Interviewer: The target is the excisionase family DNA-binding protein from Acidicapsa acidisoli: MDNSPILLSIPAAAHRLSISRSRLYELLAEGGIRSVKSGRRRLVDAASLNQWAANLPQQQLKQSTASKEQPCL

The starting nanobody, numbered sequentially, is: QVQLVESGGGLVQAGGSLRLSCAASGFTSTDLIVHWYRQAPGKEREWVAAIDIDGGDTHYADSVKGRFTISRDNAKNTVYLQMNSLKPEDTAVYYCNVNDYKGGFLPTNYWGQGTQVTVSS

Modelled complex:
């Protein structure tokens, strides 16, 4: 049972996944992780972050956005 | 009615500079993240940079950090990618991509047509 916040700042979300902030913005563009503005800050939906991470072994092909049509290279 | 038009591509010698523009029209929201992507022939599309329009935060891929700068001119509704110290490896079609959140959690995505950048050695 995790007592983490419901919404995470960009730096906190990146840290939680052990990825760069740049990689996090790439994931936001793909649409697999949800975010919302609160004032001037963009906050990441922690549940969507956890779900993305939990599904990572099953992700073979990204066809949900044009920006992530990736053959294996 | 949303339109994105990239421009500013061309042929340049290695070490040179170019500035790409992404002119946006038809957006009714300022809750946008604008990305630049690039794709070289036979390669996967690669994320390059992003700007979170309302907050002004910028982010870059490691391969371009220190050489490329993303910025916005609010008066012209245009996002720029200033590319300095260009290398032959930067040769690609560059695409503007807009994520329009409209205050929600999931964006609508819009893409421009692309602009060719060719860096000769």
């Amino acid at each position: 049972m995790d007592n983490s916040p419901i919404l995470l700042s960009i730096p906190a979300a990146a840290h939680r996944l052990s990825i760069s902030r740049s990689r996090l913005y790439e994931l936001l563009a793909e649409g697999g992780i949800r975010s919302v503005k609160s004032g001037r800050r963009r906050l990441v939906d922690a549940a969507s972050l956890n779900q993305w991470a939990a599904n990572l072994p099953q992700q073979q092909l990204k066809q949900s956005t044009a920006s992530k049509e990736q053959p294996c290279l | 009615q949303v339109q994105l038009v990239e421009s500013g591509g061309g042929l340049v010698q290695a070490g040179g500079s170019l500035r790409l523009s992404c002119a946006a029209s038809g957006f009714t929201s300022t809750d946008l993240i604008v990305h630049w992507y690039r794709q070289a022939p036979g390669k996967e599309r690669e994320w390059v940079a992003a700007i979170d329009i309302d907050g002004g935060d910028t982010h870059y891929a490691d391969s371009v950090k220190g050489r490329f700068t993303i910025s916005r001119d609010n008066a012209k509704n245009t996002v720029y990618l200033q590319m300095n110290s260009l290398k032959p490896e930067d040769t690609a079609v560059y695409y503007c991509n807009v994520n329009d959140y409209k205050g929600g959690f999931l964006p609508t995505n819009y893409w421009g047509q692309g602009t060719q950048v060719t860096v000769s050695s």

Designer: The structures and binding effects are all computed, not measured, and may be mistaken.

Interviewer: Binder N109, in CDR3, grazes target A29. Which direction does predicted binding move with N109->G?

Designer: Upward in the prediction, so this mutant becomes the template for further edits. G109 has no lasting contact with the target, leaving the gain unexplained.

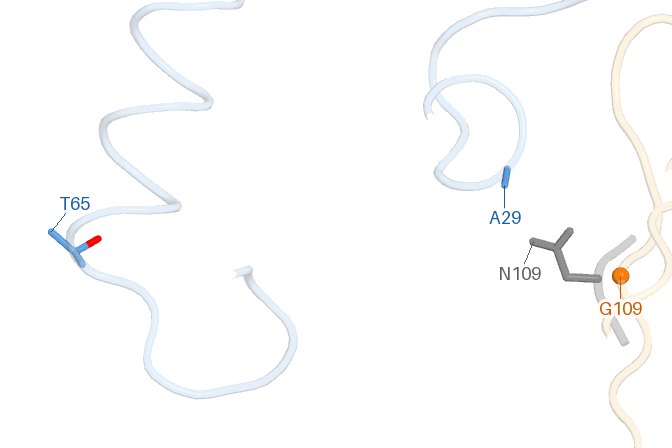
N109->G near target A29 and T65, with the old side chain gray, the new one orange and target residues blue. These views use one predicted model apiece and draw its polar contacts as dashes; the text follows the consensus of the predictions, so the two can differ.

Interviewer: In CDR2, binder D52 hydrogen-bonds to target Y25 and forms salt bridges with K37 and R42. In CDR3, L106 rests on target R34. Could D52->I/L106->D tighten the modelled hold?

Designer: No, the expected hold is far looser, with no reliable pose. Losing the salt bridges is a plausible cause, though either edit could contribute.

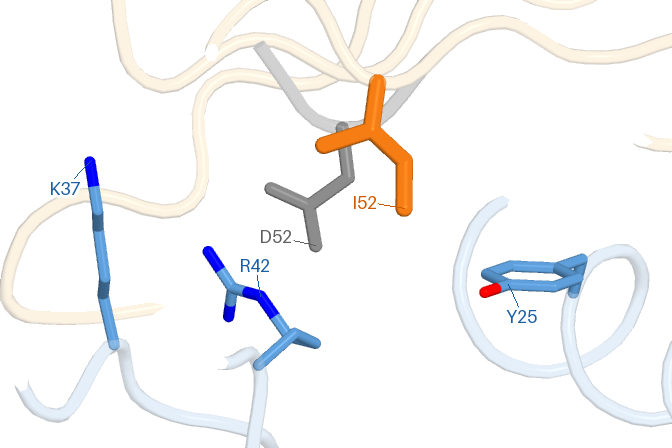
D52->I with target Y25, K37 and R42.

Interviewer: Binder G55 skims target K37 and R40, and binder G103 skims target V36. Binder F105 nestles against target L7, R34, S35, V36 and D45. What does G55->V/G103->S/F105->G/L106->S do?

Designer: It greatly weakens predicted binding, and the binder's placement becomes uncertain. Stripping two hydrophobic side chains from CDR3 may matter, but no edit is isolated.

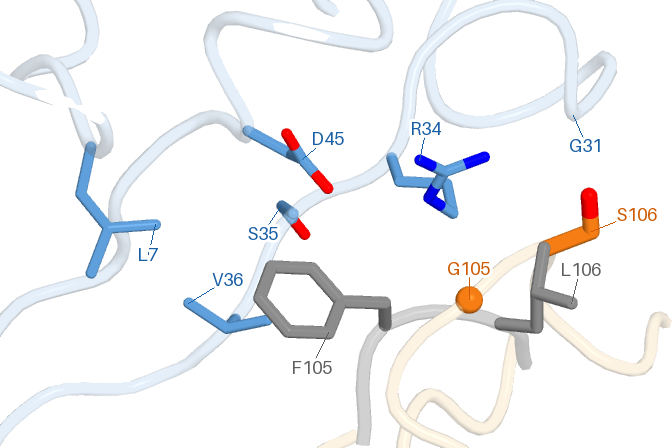
F105->G/L106->S with target L7, R34, S35, V36 and D45.

Interviewer: Binder D54 pairs with target K37, binder Y101 lies against target S35 and R42, and binder G104 brushes target S35 and V36. Is D52->N/D54->S/Y101->D/G104->R predicted to be stronger or weaker than the template?

Designer: Far weaker in the model, with no dependable pose. Neutralizing two CDR2 acids beside the target's positive K37 and R42 may be part of the cost.

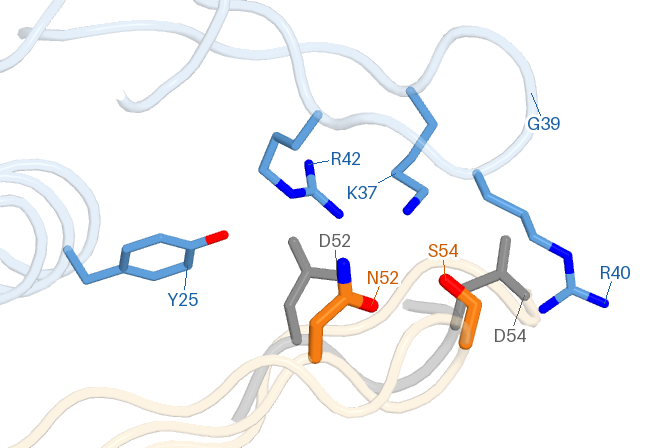
D52->N/D54->S overlaid on the template's pose, with target Y25, K37, R40 and R42.

Interviewer: Which way does binding move with Y101->N alone, removing the ring beside target S35 and R42?

Designer: Sharply downward in the prediction, and no clear pose emerges. This template seems to rely on packing that the smaller amide cannot supply.

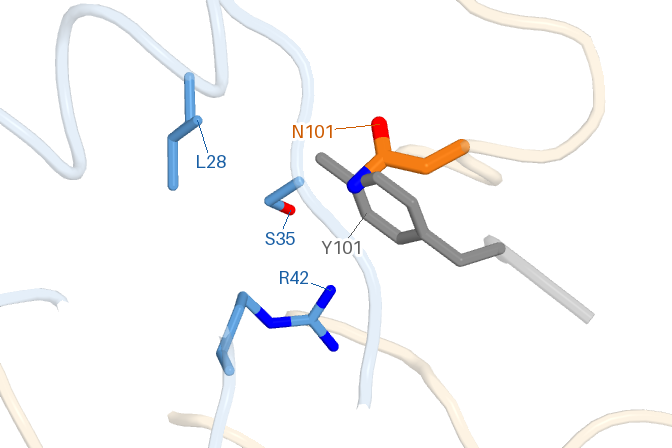
Y101->N overlaid on the template's pose, with target L28, S35 and R42.

Interviewer: Binder H35 meets target A29, and binder H59 lies along target R21, S22 and Y25. Could H35->I/H59->W/F105->V/L106->E give a tighter hold?

Designer: No, a much looser one is predicted, without a trustworthy placement. All three CDRs change together, so the cause stays open.

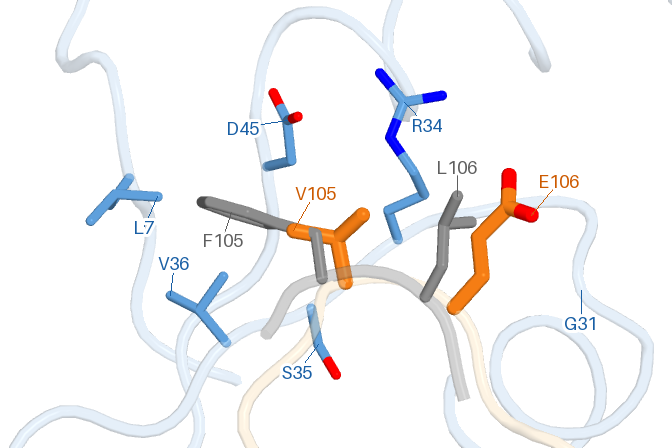
F105->V/L106->E with target L7, R34, S35, V36 and D45.

Interviewer: What does Y101->S/F105->I do, replacing both CDR3 rings that touch target S35?

Designer: It weakens computed binding severely. Neither new residue keeps a stable contact, suggesting that these shorter side chains fail to reach the surface the rings cover.

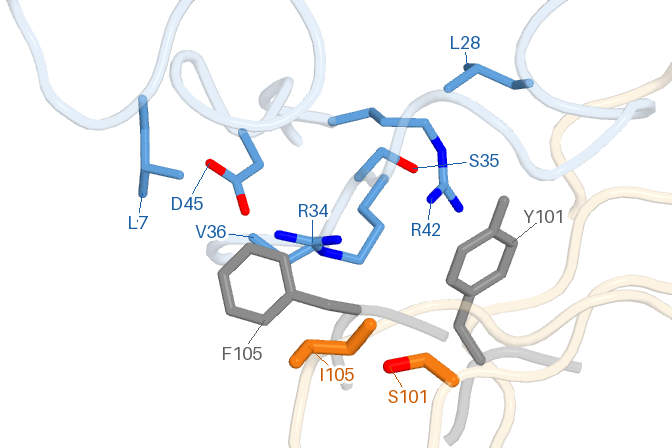
Y101->S/F105->I with target R34, S35, V36 and R42.

Interviewer: D52->G/G55->R/Y101->F/F105->L alters those same rings and two CDR2 residues near target K37. Is this mutant a stronger binder or a weaker one?

Designer: A far weaker one by prediction, with its pose unresolved. Removing an acid and adding arginine near a positive patch could be unfavorable, though the ring edits may also count.

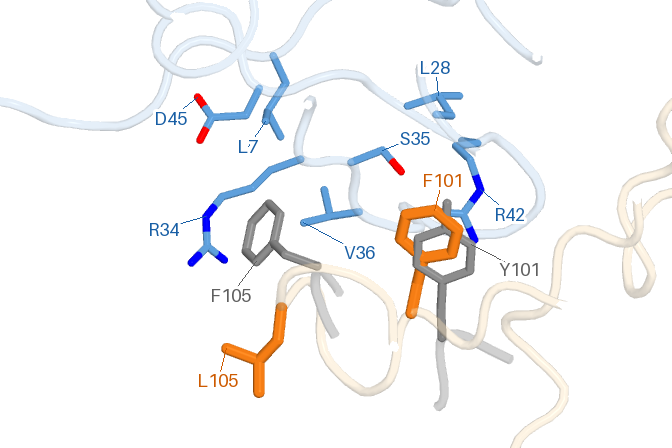
Y101->F/F105->L with target R34, S35, V36 and R42.

Interviewer: Binder D31, in CDR1, leans on target K37 and, like binder D52, forms a salt bridge with target R42. Where does binding go with D31->T/D52->T?

Designer: Steeply downward in the model, which settles on no convincing complex. Threonine is polar but uncharged, so it probably cannot stand in for these carboxylates.

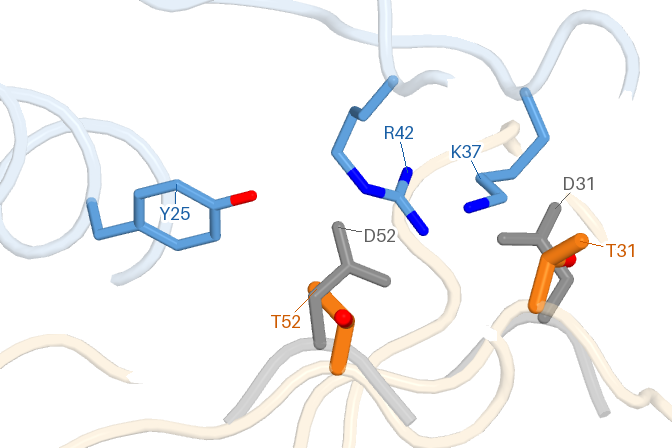
D31->T/D52->T overlaid on the template's pose, with target Y25, K37 and R42.

Interviewer: Binder G104 and F105 both border the target strand at S35 and V36. Could G104->S/F105->R tighten the hold?

Designer: No, the predicted hold is looser. S104 grazes target S35. R105 keeps target R34 and S35 and gains a salt bridge to D45, but loses L7 and V36, while binder Y101 slips off target S35. The new charge pair apparently does not repay the lost packing.

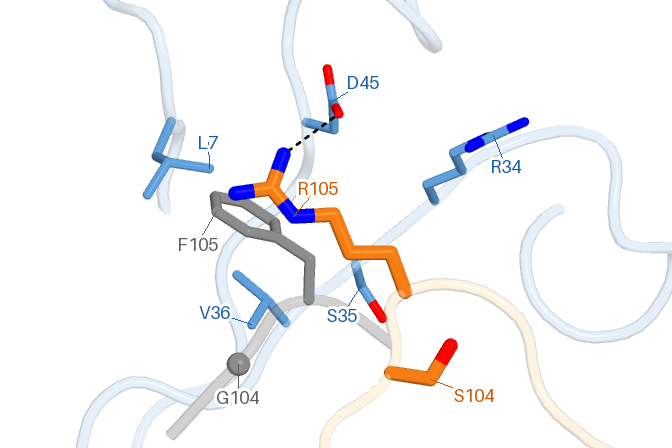
G104->S/F105->R with target L7, R34, S35, V36 and D45.

Interviewer: In CDR2, G55 only just reaches target K37 and R40, while H59 sits against the target helix at R21, S22 and Y25. What does G55->V/H59->E do?

Designer: It strengthens predicted binding, and both edits enter the template. V55 fits against target K37, R40 and R41. E59 keeps the helix contacts, adding a salt bridge to target R21 and a hydrogen bond to S22. Binder I33 and D52 lose touch with target Y25, but the added packing and charge pairing together seem to outweigh that.

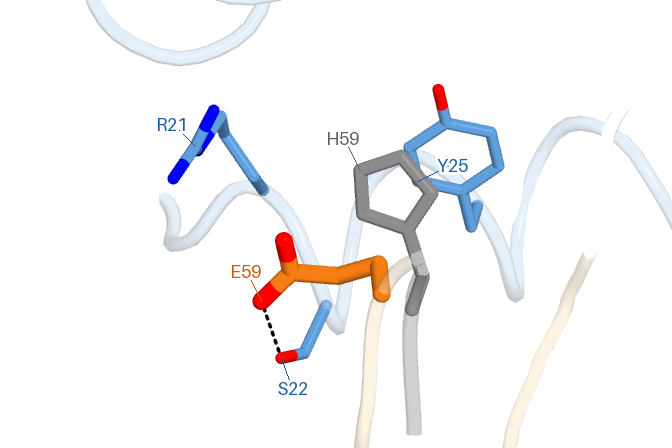
H59->E with target R21, S22 and Y25.

Interviewer: Binder H35 and, faintly, N97 touch target A29, while binder F105 and L106 share target R34. Is H35->Q/N97->G/F105->W/L106->T stronger or weaker than this template?

Designer: Weaker, as modelled. Q35 keeps target A29, but G97 and T106 make no steady contact. W105 reaches target L7 yet loses the backbone hydrogen bond that F105 makes with target S35, and binder A50 leaves target Y25. Several small losses may add up.

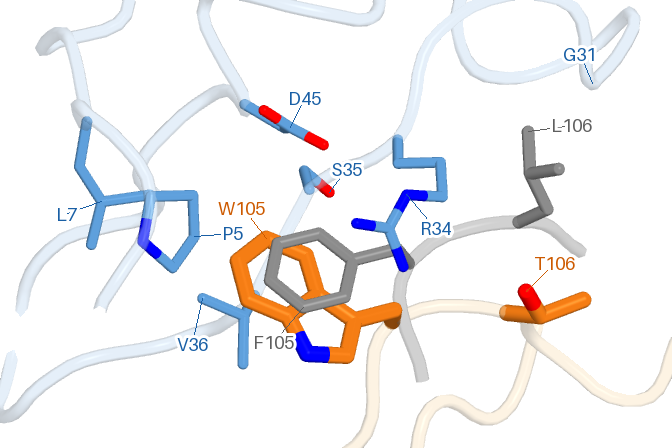
F105->W/L106->T with target L7, R34, S35, V36 and D45.

Interviewer: Which direction does binding take with D31->A alone, at the CDR1 contact with target K37 and R42?

Designer: Far downward in the prediction, with no credible pose. Alanine cannot form the salt bridge, so this single edit points to D31 as an anchor.

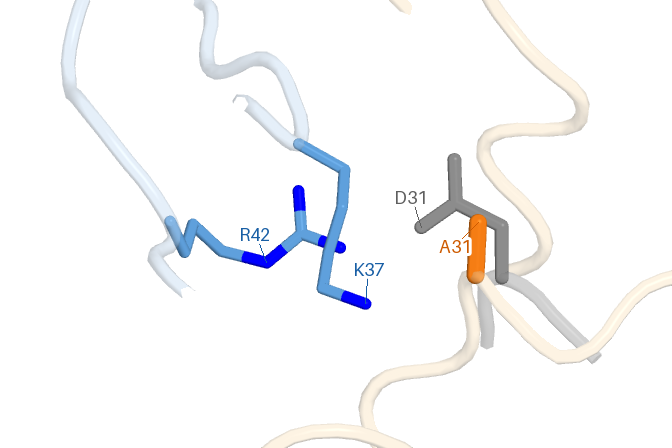
D31->A with target K37 and R42.

Interviewer: Binder D57, in CDR2, has only a glancing contact with target Y25. Could D57->T give a tighter hold?

Designer: No, the computed hold loosens. T57 touches target Y25 just as lightly, so the contacts offer no explanation. Negative charge might help at longer range near this basic surface.

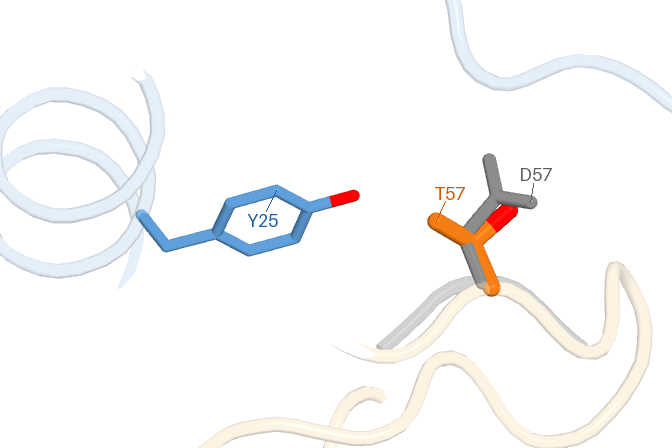
D57->T with target Y25.

Interviewer: Binder Y101 now rests on target R42, and binder G109 has no regular partner. What does Y101->N/G109->N do?

Designer: It greatly weakens predicted binding. N101 and N109 hydrogen-bond to the target backbone at S35 and A29, respectively. However, binder D31 loses its packing with target K37, and binder F105 with target R34 and S35, which may cost more than the new bonds return.

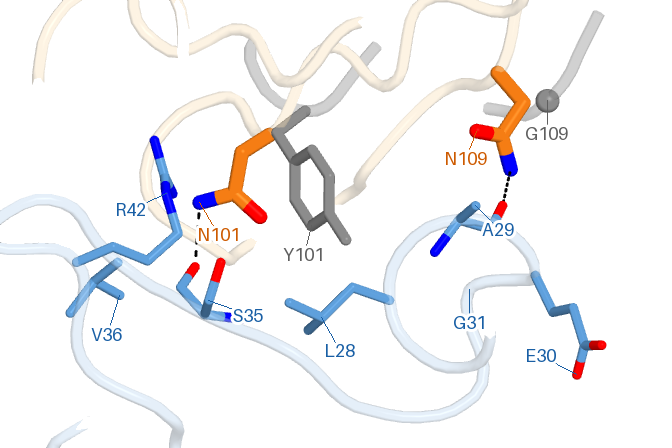
Y101->N/G109->N with target L28, A29, S35 and R42.

Interviewer: Binder D54 and E59 form salt bridges with target K37 and R21. Binder V55 covers target K37, R40 and R41, and binder F105 bonds to target S35 through the backbone. Is D54->G/V55->S/E59->H/F105->Y stronger or weaker?

Designer: It is predicted to be weaker. Both salt bridges vanish, S55 makes only light contact, and Y105 trades target S35 for L7. Binder I33 and D52 regain target Y25, apparently too little to compensate.

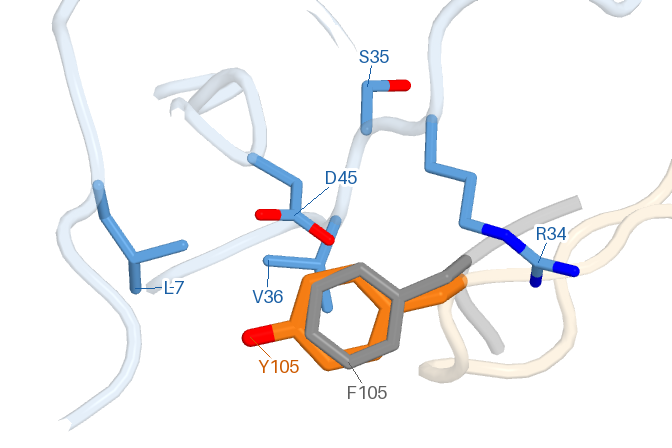
F105->Y with target L7, R34, S35, V36 and D45.

Interviewer: In CDR3, N99 brushes target L28 and A29, Y101 meets target R42, L106 meets target R34, and G109 sits free. Which way does binding move with N99->Q/Y101->N/L106->R/G109->N?

Designer: Upward in the prediction, and all four edits join the template. Q99 and N109 hydrogen-bond to the target backbone at L28 and A29, while N101 and R106 make only faint contacts. Binder F105 leaves target R34, S35 and V36, but binder T30 and D31 gain hydrogen bonds to target K37.

Since Y101->N/G109->N alone fares so poorly, N99->Q, L106->R or both make the difference, perhaps by letting CDR3 sit differently.

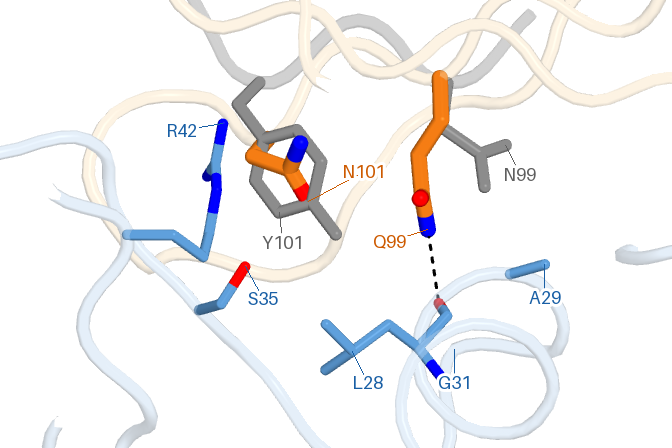
N99->Q/Y101->N with target L28, A29, S35 and R42.

Interviewer: Binder N101 lightly touches target S35 and R42. Could N101->E tighten the hold?

Designer: No, the expected hold is far looser, and the pose is undetermined. Despite the nearby target arginine, glutamate may fit poorly or repel binder D31 and D52, which already pair with it.

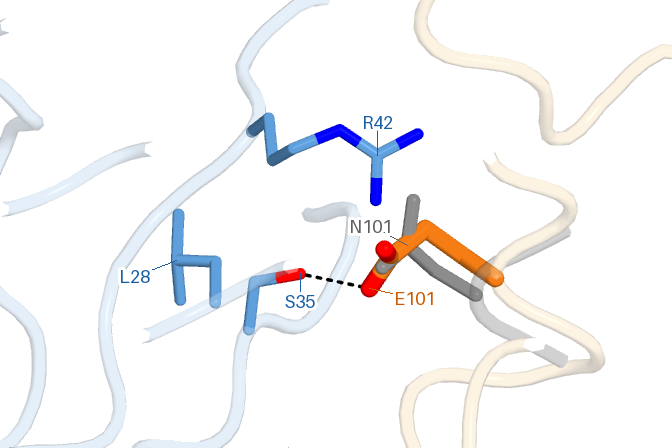
N101->E with target L28, S35 and R42.

Interviewer: Which design comes out best overall?

Designer: The G55->V/H59->E/N99->Q/Y101->N/L106->R mutant, with position 109 back to asparagine. It has a confidently modelled interface and is predicted to bind far better than the start: QVQLVESGGGLVQAGGSLRLSCAASGFTSTDLIVHWYRQAPGKEREWVAAIDIDVGDTEYADSVKGRFTISRDNAKNTVYLQMNSLKPEDTAVYYCNVQDNKGGFRPTNYWGQGTQVTVSS

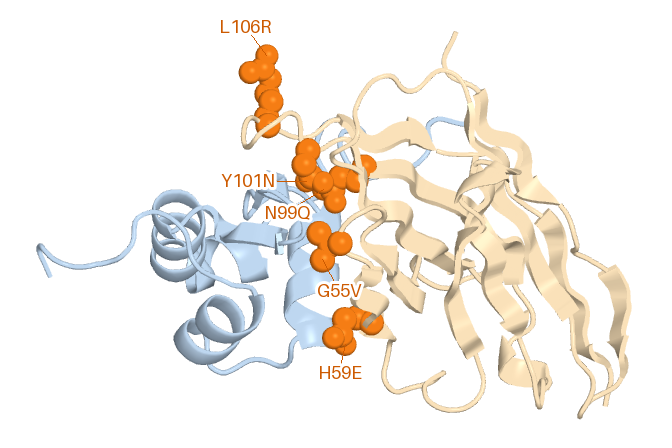
The whole final complex, with the target pale blue, the binder pale orange and side chains that differ from the start as orange spheres.

Interviewer: What does this target want from a binder?

Designer: The predictions favor well-placed acids facing its basic residues: binder D31 and D52 at target R42, and binder D54 at target K37. The case for D31 is clearest, since the other two change only alongside further edits. Aspartate also beats threonine at binder position 57.

They favor V55 and E59 as a pair, with valine against target K37, R40 and R41 and glutamate beside target R21 and S22. Binder I33, W47 and A50 provide packing around target Y25.

In CDR3, the preference depends on context. The starting loop appears to need its rings at 101 and 105, whereas the loop carrying Q99, N101, R106 and N109 uses amides to reach the target backbone at L28 and A29. The predictions argue against removing the anchoring acids, shrinking those rings without compensating edits, or putting an acid at 101 simply because a target arginine is close.